Designing a minibinder for an Rrf2 family regulator

A methionine at the very tip of the chain marks this site on an Rrf2 family transcriptional regulator from Phycisphaerae. It sits in a loop, beside helices that offer more methionines and several arginines.

Target sequence: MISRQVAMAAMCMGLIGREGSGDGMQIPDLVEMTGISRPTLGKVVNALARKKFVRTQRGVGGGVRLAKDAESVSLYDLCVAFDDPVIECHCSFGFGHCAEIGPCPPGCLCVAQHTKQVEYLKSTSVLDVADTMAPRLKQAAKRAEQAQRKR

Starting binder, 63 residues in three helices: GMTEFEAIMEMLWLYLNVQILKAIGMFEDYAKEVLKMLKELREELKDDPDNYEFVEKMIEILQ

The predicted pose of the binder on its target:
């Protein structure tokens, strides 16, 4: 299974790409938009910055801007950057890496399925992820904001 | 109980795994685990018709 960390990183990059300005997005605004806690968002952004997917900027309010064109950043690129096991060829019976267990016959089903998995990950951009989920996150953020103001 | 944000983040994660399963033409143990998690998430969404339906559609893909 793809990790929650990669899923969250993809969503964050996609949101910055769709909703950010030329200067990117401020951390507090990204927190408000997503409802992700500041500590969790900080970890995701720092991991993305270490791999040069984003740049963080000091100054008033602090900010995050994309260091790569969001249209060109795939789930596969993030899986590689985060060392996600989903990109590794695993045995369908749970024996671990196909190369570590022993030789599989040519045309092995596990290898064929892994190839299709990698193809999906390479064809799916961070923008595709955000376009799917952003409306639901925005609605949740608005409800949370309204509840706080009425207390 | 699960917060609304926690539920939506689970939906994102499970959605991506459903797309992977659809792409590979199902992988029996993987699909069983994702299907179990989707059914559990659906129970958390009983009072949220739009997100309940989104999860229902994902369950239909795997069944």
């Amino acid at each position: 299974m793809i990790s929650r960390q990669v899923a969250m990183a993809a969503m964050c990059m996609g949101l910055i790409g769709r909703e950010g300005s030329g200067d990117g997005m401020q951390i507090p605004d990204l927190v408000e938009m997503t409802g992700i806690s500041r500590p969790t968002l900080g970890k995701v952004v720092n991991a993305l910055a270490r791999k040069k997917f984003v740049r963080t900027q000091r100054g008033v309010g602090g900010g995050v801007r994309l260091a790569k064109d969001a249209e060109s950043v795939s789930l596969y690129d993030l899986c590689v950057a985060f060392d996600d096991p989903v990109i590794e060829c695993h045995c369908s019976f749970g024996f671990g890496h196909c190369a570590e267990i022993g030789p599989c016959p040519p045309g092995c089903l596990c290898v064929a399925q892994h190839t299709k998995q990698v193809e999906y990950l390479k064809s799916t951009s961070v923008l595709d992820v955000a376009d799917t989920m952003a409306p639901r996150l925005k609605q949740a953020a608005k409800r949370a904001e309204q509840a706080q103001r009425k207390r | 109980g699960m917060t609304e944000f926690e539920a939506i983040m689970e939906m994102l994660w499970l959605y991506l795994n459903v797309q992977i399963l659809k792409a590979i033409g199902m992988f029996e143990d993987y699909a069983k685990e994702v299907l179990k998690m989707l059914k559990e998430l659906r129970e958390e969404l009983k009072d949220d018709p739009d997100n309940y339906e989104f999860v229902e559609k994902m369950i239909e893909i795997l069944q």

All structures and binding outcomes here come from computation, and none has been measured. Each round alters the reference, the best design so far. Substitutions are always in the binder, and target residues are identified as such.

Q: Round 1 makes N17F in helix 1 and Y30F in helix 2. What happens?

A: The calculation strongly disfavors the pair. Both original residues lie against target M1, and N17 hydrogen bonds to the backbone of target I2. Phenylalanine's side chain cannot make that bond, which may be why no reliable complex emerges, though Y30F could contribute.

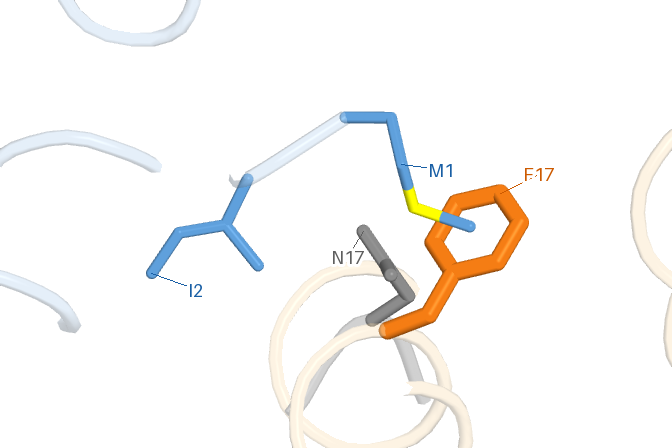
N17F near target M1 and I2, with the old side chain gray, the new one orange and target residues blue. The close-ups each come from a single predicted structure, whose polar contacts are dashed; the description keeps to bonds found in a majority of the models.

Q: How does round 2 fare, with F5A and Y15F in helix 1 and M26L in a loop?

A: The modelled interaction gets far weaker, leaving the binder's placement uncertain. F5 covers target T34, G35, A140 and A141, a surface alanine probably cannot span. The other substitutions disturb less: Y15 meets target T132, and M26 only grazes target Q113.

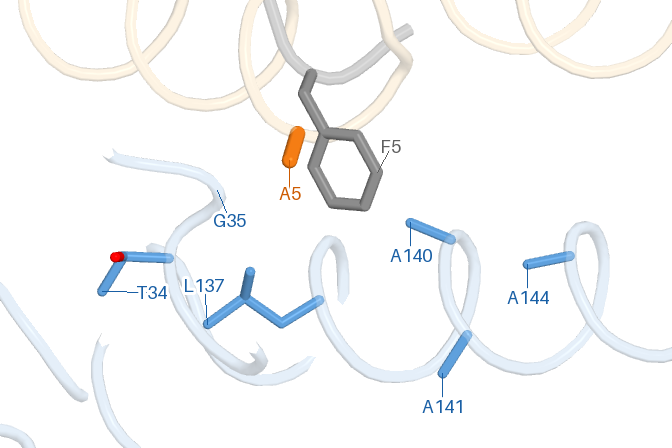
F5A beside target T34, G35, A140 and A141.

Q: Round 3 puts M9I and L12M in helix 1. What is the result?

A: They are heavily disfavored by the calculation, which finds no dependable arrangement. Originally M9 meets target M8 and M11, and L12 meets target A7, M11 and M133. Both replacements are hydrophobic, so shape seems to matter here too.

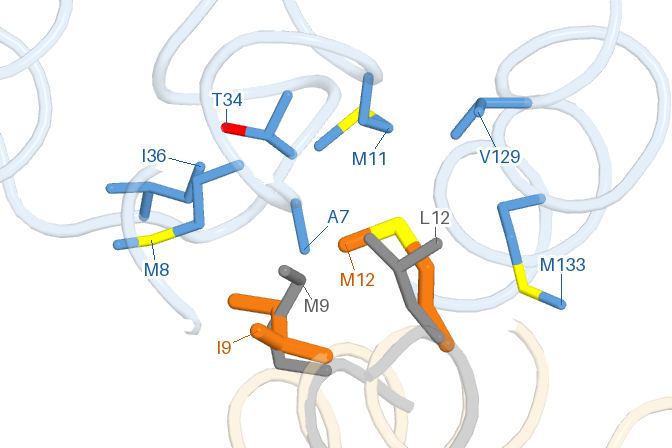
M9I and L12M among target A7, M8, M11 and M133.

Q: What comes of E4D, M9F and A23V, all in helix 1, in round 4?

A: The modelled interaction gets stronger, and all three enter the reference. F9 lies against target R4, A7 and M8, while V23 adds target K116 to alanine's contact with target Y120. Fuller packing may outweigh the salt bridge to target R143 that the shorter D4 gives up.

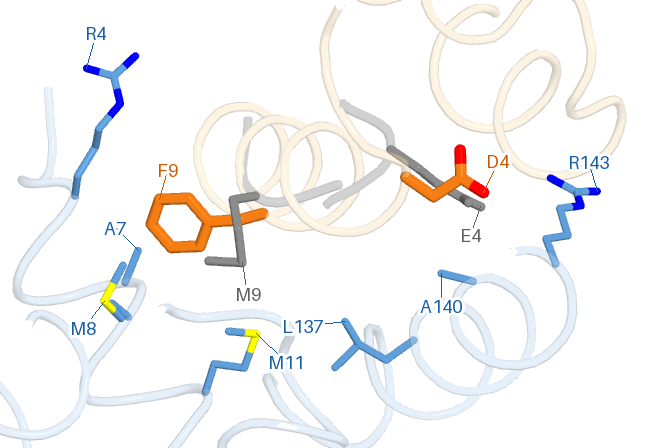
M9F and E4D with target R4, A7, M8, A140 and R143.

Q: Round 5 tries V34A alone, in helix 2. What follows?

A: The calculation disfavors it sharply and cannot place the binder with confidence. V34 only brushes target M1, so its contacts do not explain this. Valine may support the binder's own fold.

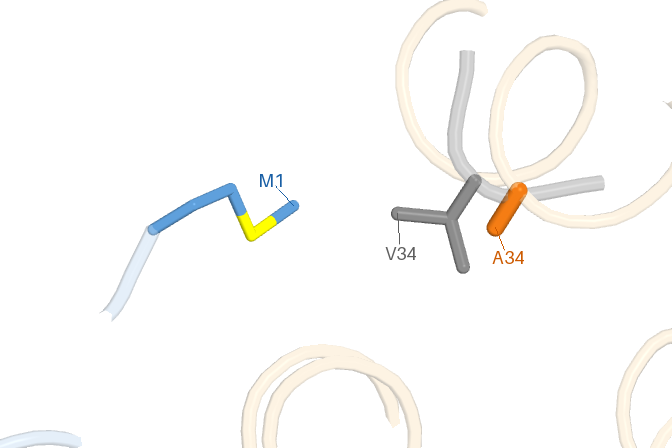
V34A near target M1.

Q: How do Y15M and V23I, in helix 1, do in round 6?

A: The modelled interaction weakens. I23 keeps valine's contacts with target K116 and Y120, but M15 scarcely reaches target T132, where tyrosine rests. Losing the ring may matter, as may binder Y30 and E33 slipping off target M1.

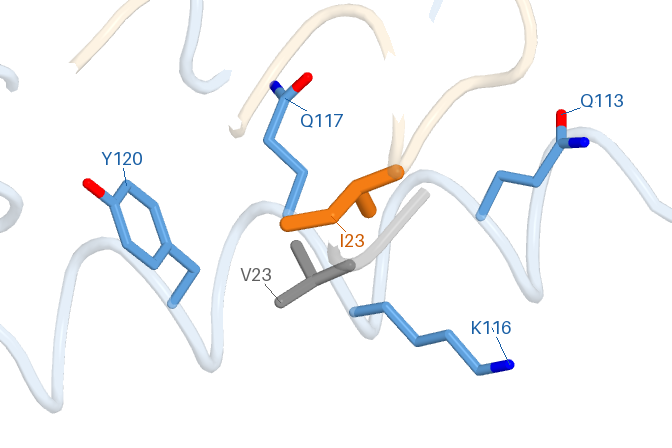
V23I beside target K116 and Y120.

Q: Round 7 pairs F5S with Y30L. What is the effect?

A: The pair is disfavored by the calculation. L30 still meets target M1. S5 hydrogen bonds to the backbone of target G35 but loses the ring's contacts with target T34, L137, A140 and A141, probably a poor exchange.

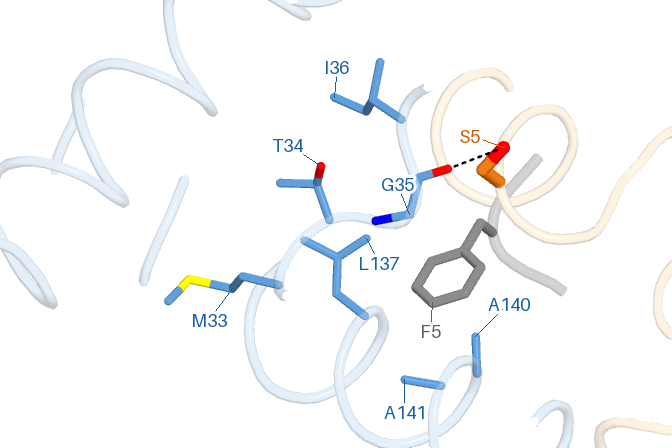
F5S with target T34, G35, L137, A140 and A141.

Q: What does E10W, in helix 1, do in round 8?

A: It makes the modelled interaction much weaker, with no trustworthy bound structure. E10 forms a salt bridge with target R4. Tryptophan removes the charge and adds bulk, and either could be responsible.

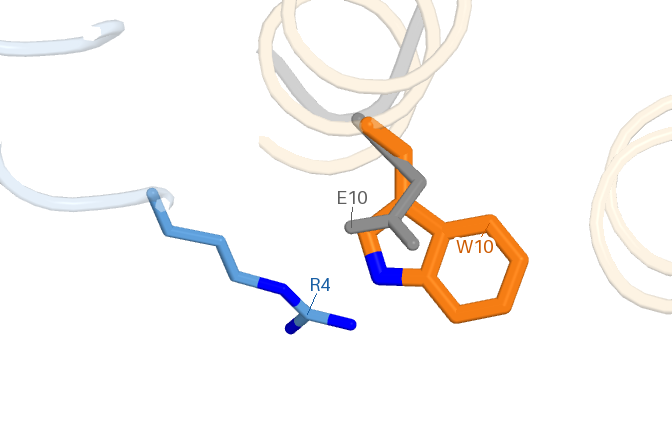
E10W next to target R4.

Q: Round 9 combines I24H in helix 1 with F54V in helix 3. How does it compare?

A: The calculation strongly disfavors it, and the binding geometry is unresolved. I24 rests on target Q113 and Q117, and F54 on target R136. Polar histidine and small valine may fit the carbon stretches of these side chains less well.

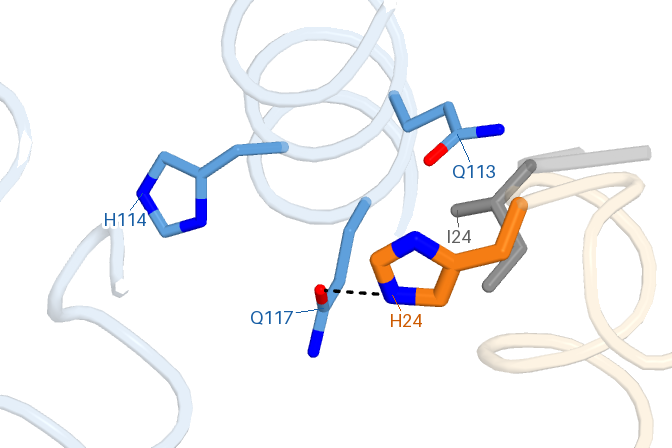
I24H beside target Q113, H114 and Q117.

Q: What about round 10, with D4G, E33K in helix 2 and D48N in a loop?

A: The modelled interaction becomes far weaker, and no convincing complex forms. D48N removes the charge paired with target R143, E33K reverses a charge beside target M1, and glycine may loosen helix 1. Their effects cannot be separated.

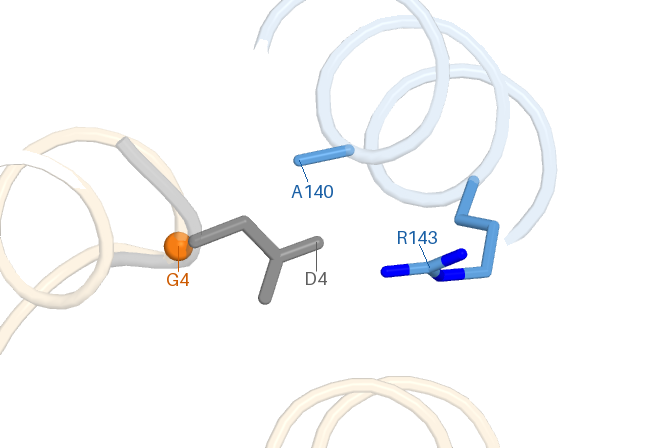
D4G near target A140 and R143.

Q: Round 11 makes F5N and V23A. What results?

A: They are strongly disfavored by the calculation, with no reliable placement. Small, polar asparagine probably cannot replace the ring between target T34 and A140, and alanine offers target K116 and Y120 less surface than valine.

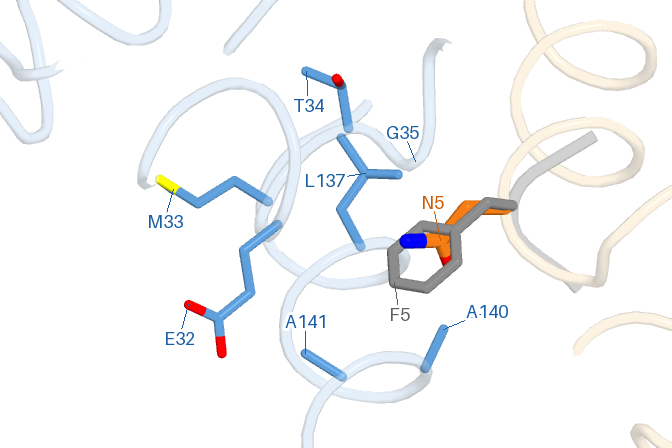
F5N among target T34, G35, L137 and A140.

Q: How does round 12 turn out, with I24L and Y30W?

A: The modelled interaction gets weaker. W30 still touches target M1, though binder M37 no longer does. L24 stays against target Q113 and Q117 but loses a backbone hydrogen bond to the former, perhaps because different branching shifts the helix.

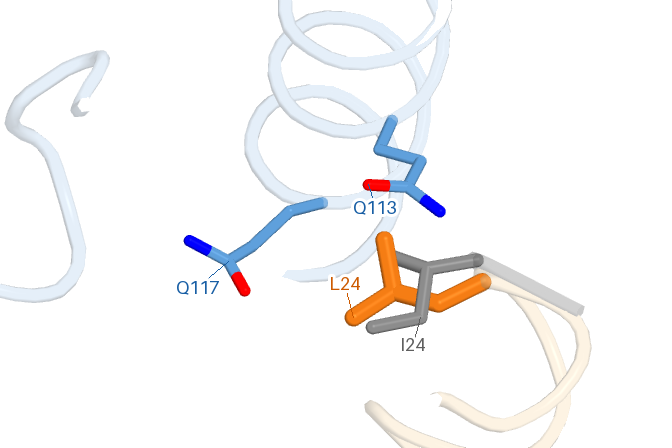
I24L with target Q113 and Q117.

Q: Round 13 brings D4L in helix 1 and L45F in helix 2. What happens?

A: The calculation favors them, and both join the reference. L4 settles against target A140, which aspartate hardly reaches, and leucine plausibly suits that methyl group. Neither residue at position 45 touches the target steadily, so any contribution there is probably indirect.

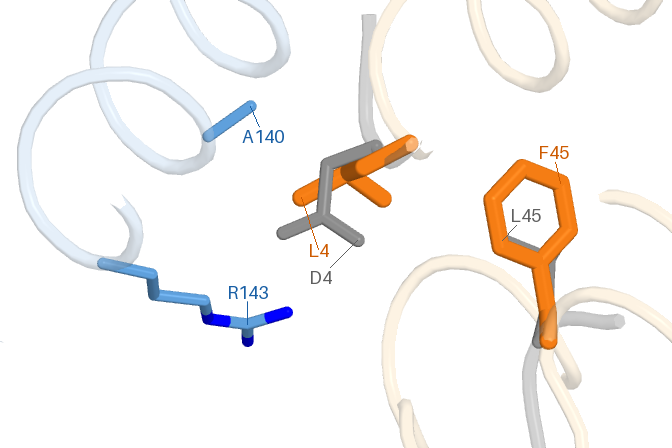
D4L and L45F, with target A140 and R143.

Q: What do L12F and Y30Q do in round 14?

A: The modelled interaction strengthens, and both are carried forward. F12 keeps target V129 and M133 and trades target M11 for A7, while Q30 largely withdraws from target M1. The ring may fill this hydrophobic patch better, but neither substitution is tested alone.

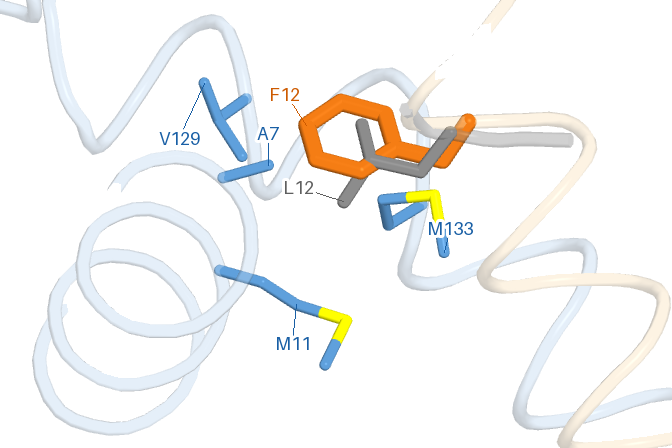
L12F among target A7, M11, V129 and M133.

Q: Round 15 tries F9W alone. How does it fare?

A: The modelled interaction is essentially unchanged, so F9 stays. Tryptophan leaves target R4 and A7, reaches target T34, I36 and L137, and hydrogen bonds to that threonine's backbone. The gains and losses appear to cancel.

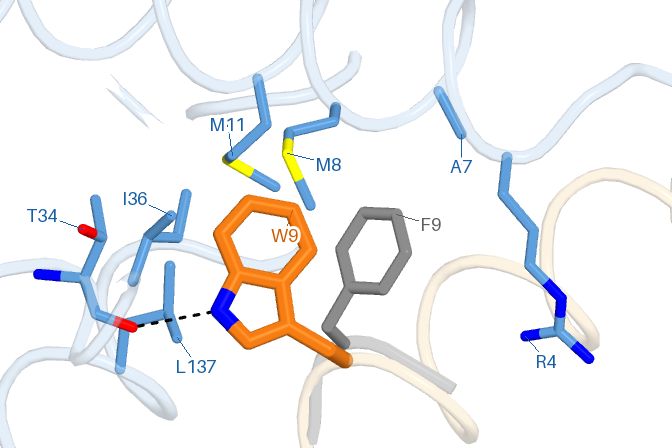
F9W with target R4, A7, M8, M11, T34, I36 and L137.

Q: What is the outcome of I8V, Y15N and V34K in round 16?

A: The calculation disfavors the set. In helix 1, V8 keeps target R136 and adds target L137, but N15 loses target T132. K34 only skims target M1. The polar replacements may sacrifice more packing than V8 supplies.

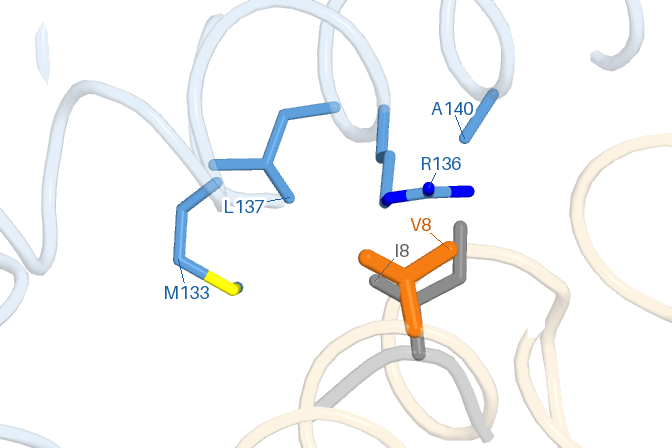
I8V beside target R136 and L137.

Q: Round 17 places F27P in the loop after helix 1. What follows?

A: It is favored by the calculation and becomes part of the reference. F27 has no steady target contact by now, and P27 merely grazes target Q113, so contacts explain little. Proline may stiffen the loop.

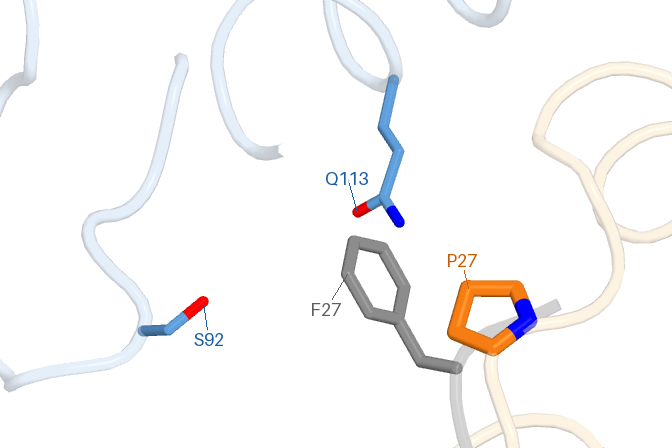
F27P near target S92 and Q113.

Q: How do W13Y and Q19E, in helix 1, perform in round 18?

A: The modelled interaction gets weaker. Y13 meets target S3 and R4 but loses tryptophan's contact with target M1 and its hydrogen bond to the backbone of target I2. E19 stays on target Y120, though its new charge could also matter.

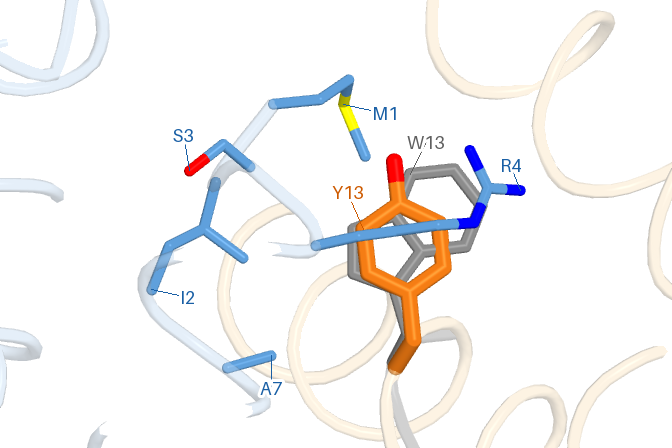
W13Y with target M1, I2, S3 and R4.

Q: Round 19 combines W13Y with V23A. What is the result?

A: This pair is disfavored by the calculation. Here Y13 keeps target M1 and the bond to target I2, so losing those cannot explain both tyrosine results. A23 hardly reaches target K116, and binder F5 and L16 lose target L137 and I2 respectively, suggesting a looser fit along the helix.

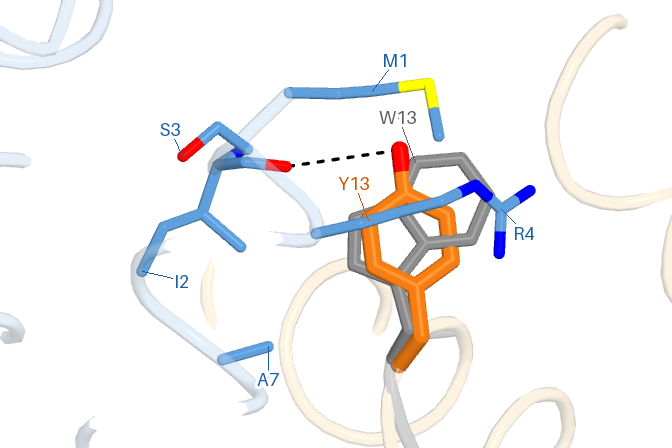
W13Y beside target M1, I2, S3, R4 and A7.

The best design is the round 17 reference, which the calculation strongly favors over the start. It carries E4L, M9F, L12F, A23V, F27P, Y30Q and L45F.

Final sequence: GMTLFEAIFEMFWLYLNVQILKVIGMPEDQAKEVLKMLKELREEFKDDPDNYEFVEKMIEILQ

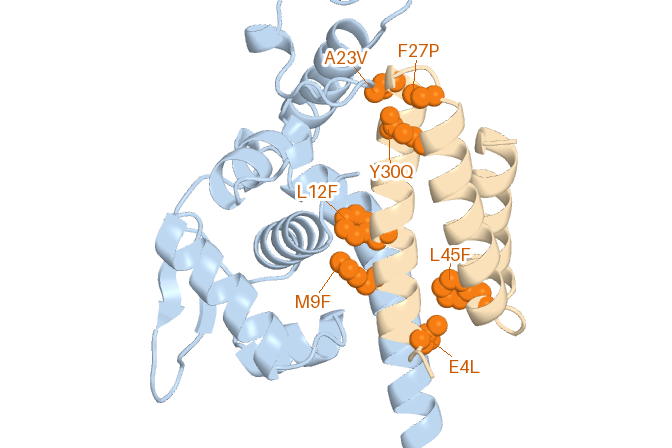
The final complex, with the target pale blue, the binder pale orange and side chains that differ from the start as orange spheres.

The predictions favor a binder whose first helix carries the interface with large hydrophobic side chains: F5 between target T34 and A140, phenylalanine or tryptophan at position 9 over target M8 and M11, and F12 against target V129 and M133. Aliphatic L4, V23 and I24 extend that face, and Y15 covers target T132. Favored designs also keep W13 and N17 hydrogen bonded to the backbone of target I2, and acidic E10 and D48 opposite target R4 and R143.

At the margins, the predictions favor proline at position 27 and valine over alanine at 34. They argue against tryptophan at 10 and, less certainly because these come with other substitutions, against small or polar residues at 5, tyrosine at 13, alanine at 23 and replacing Y15 or I24.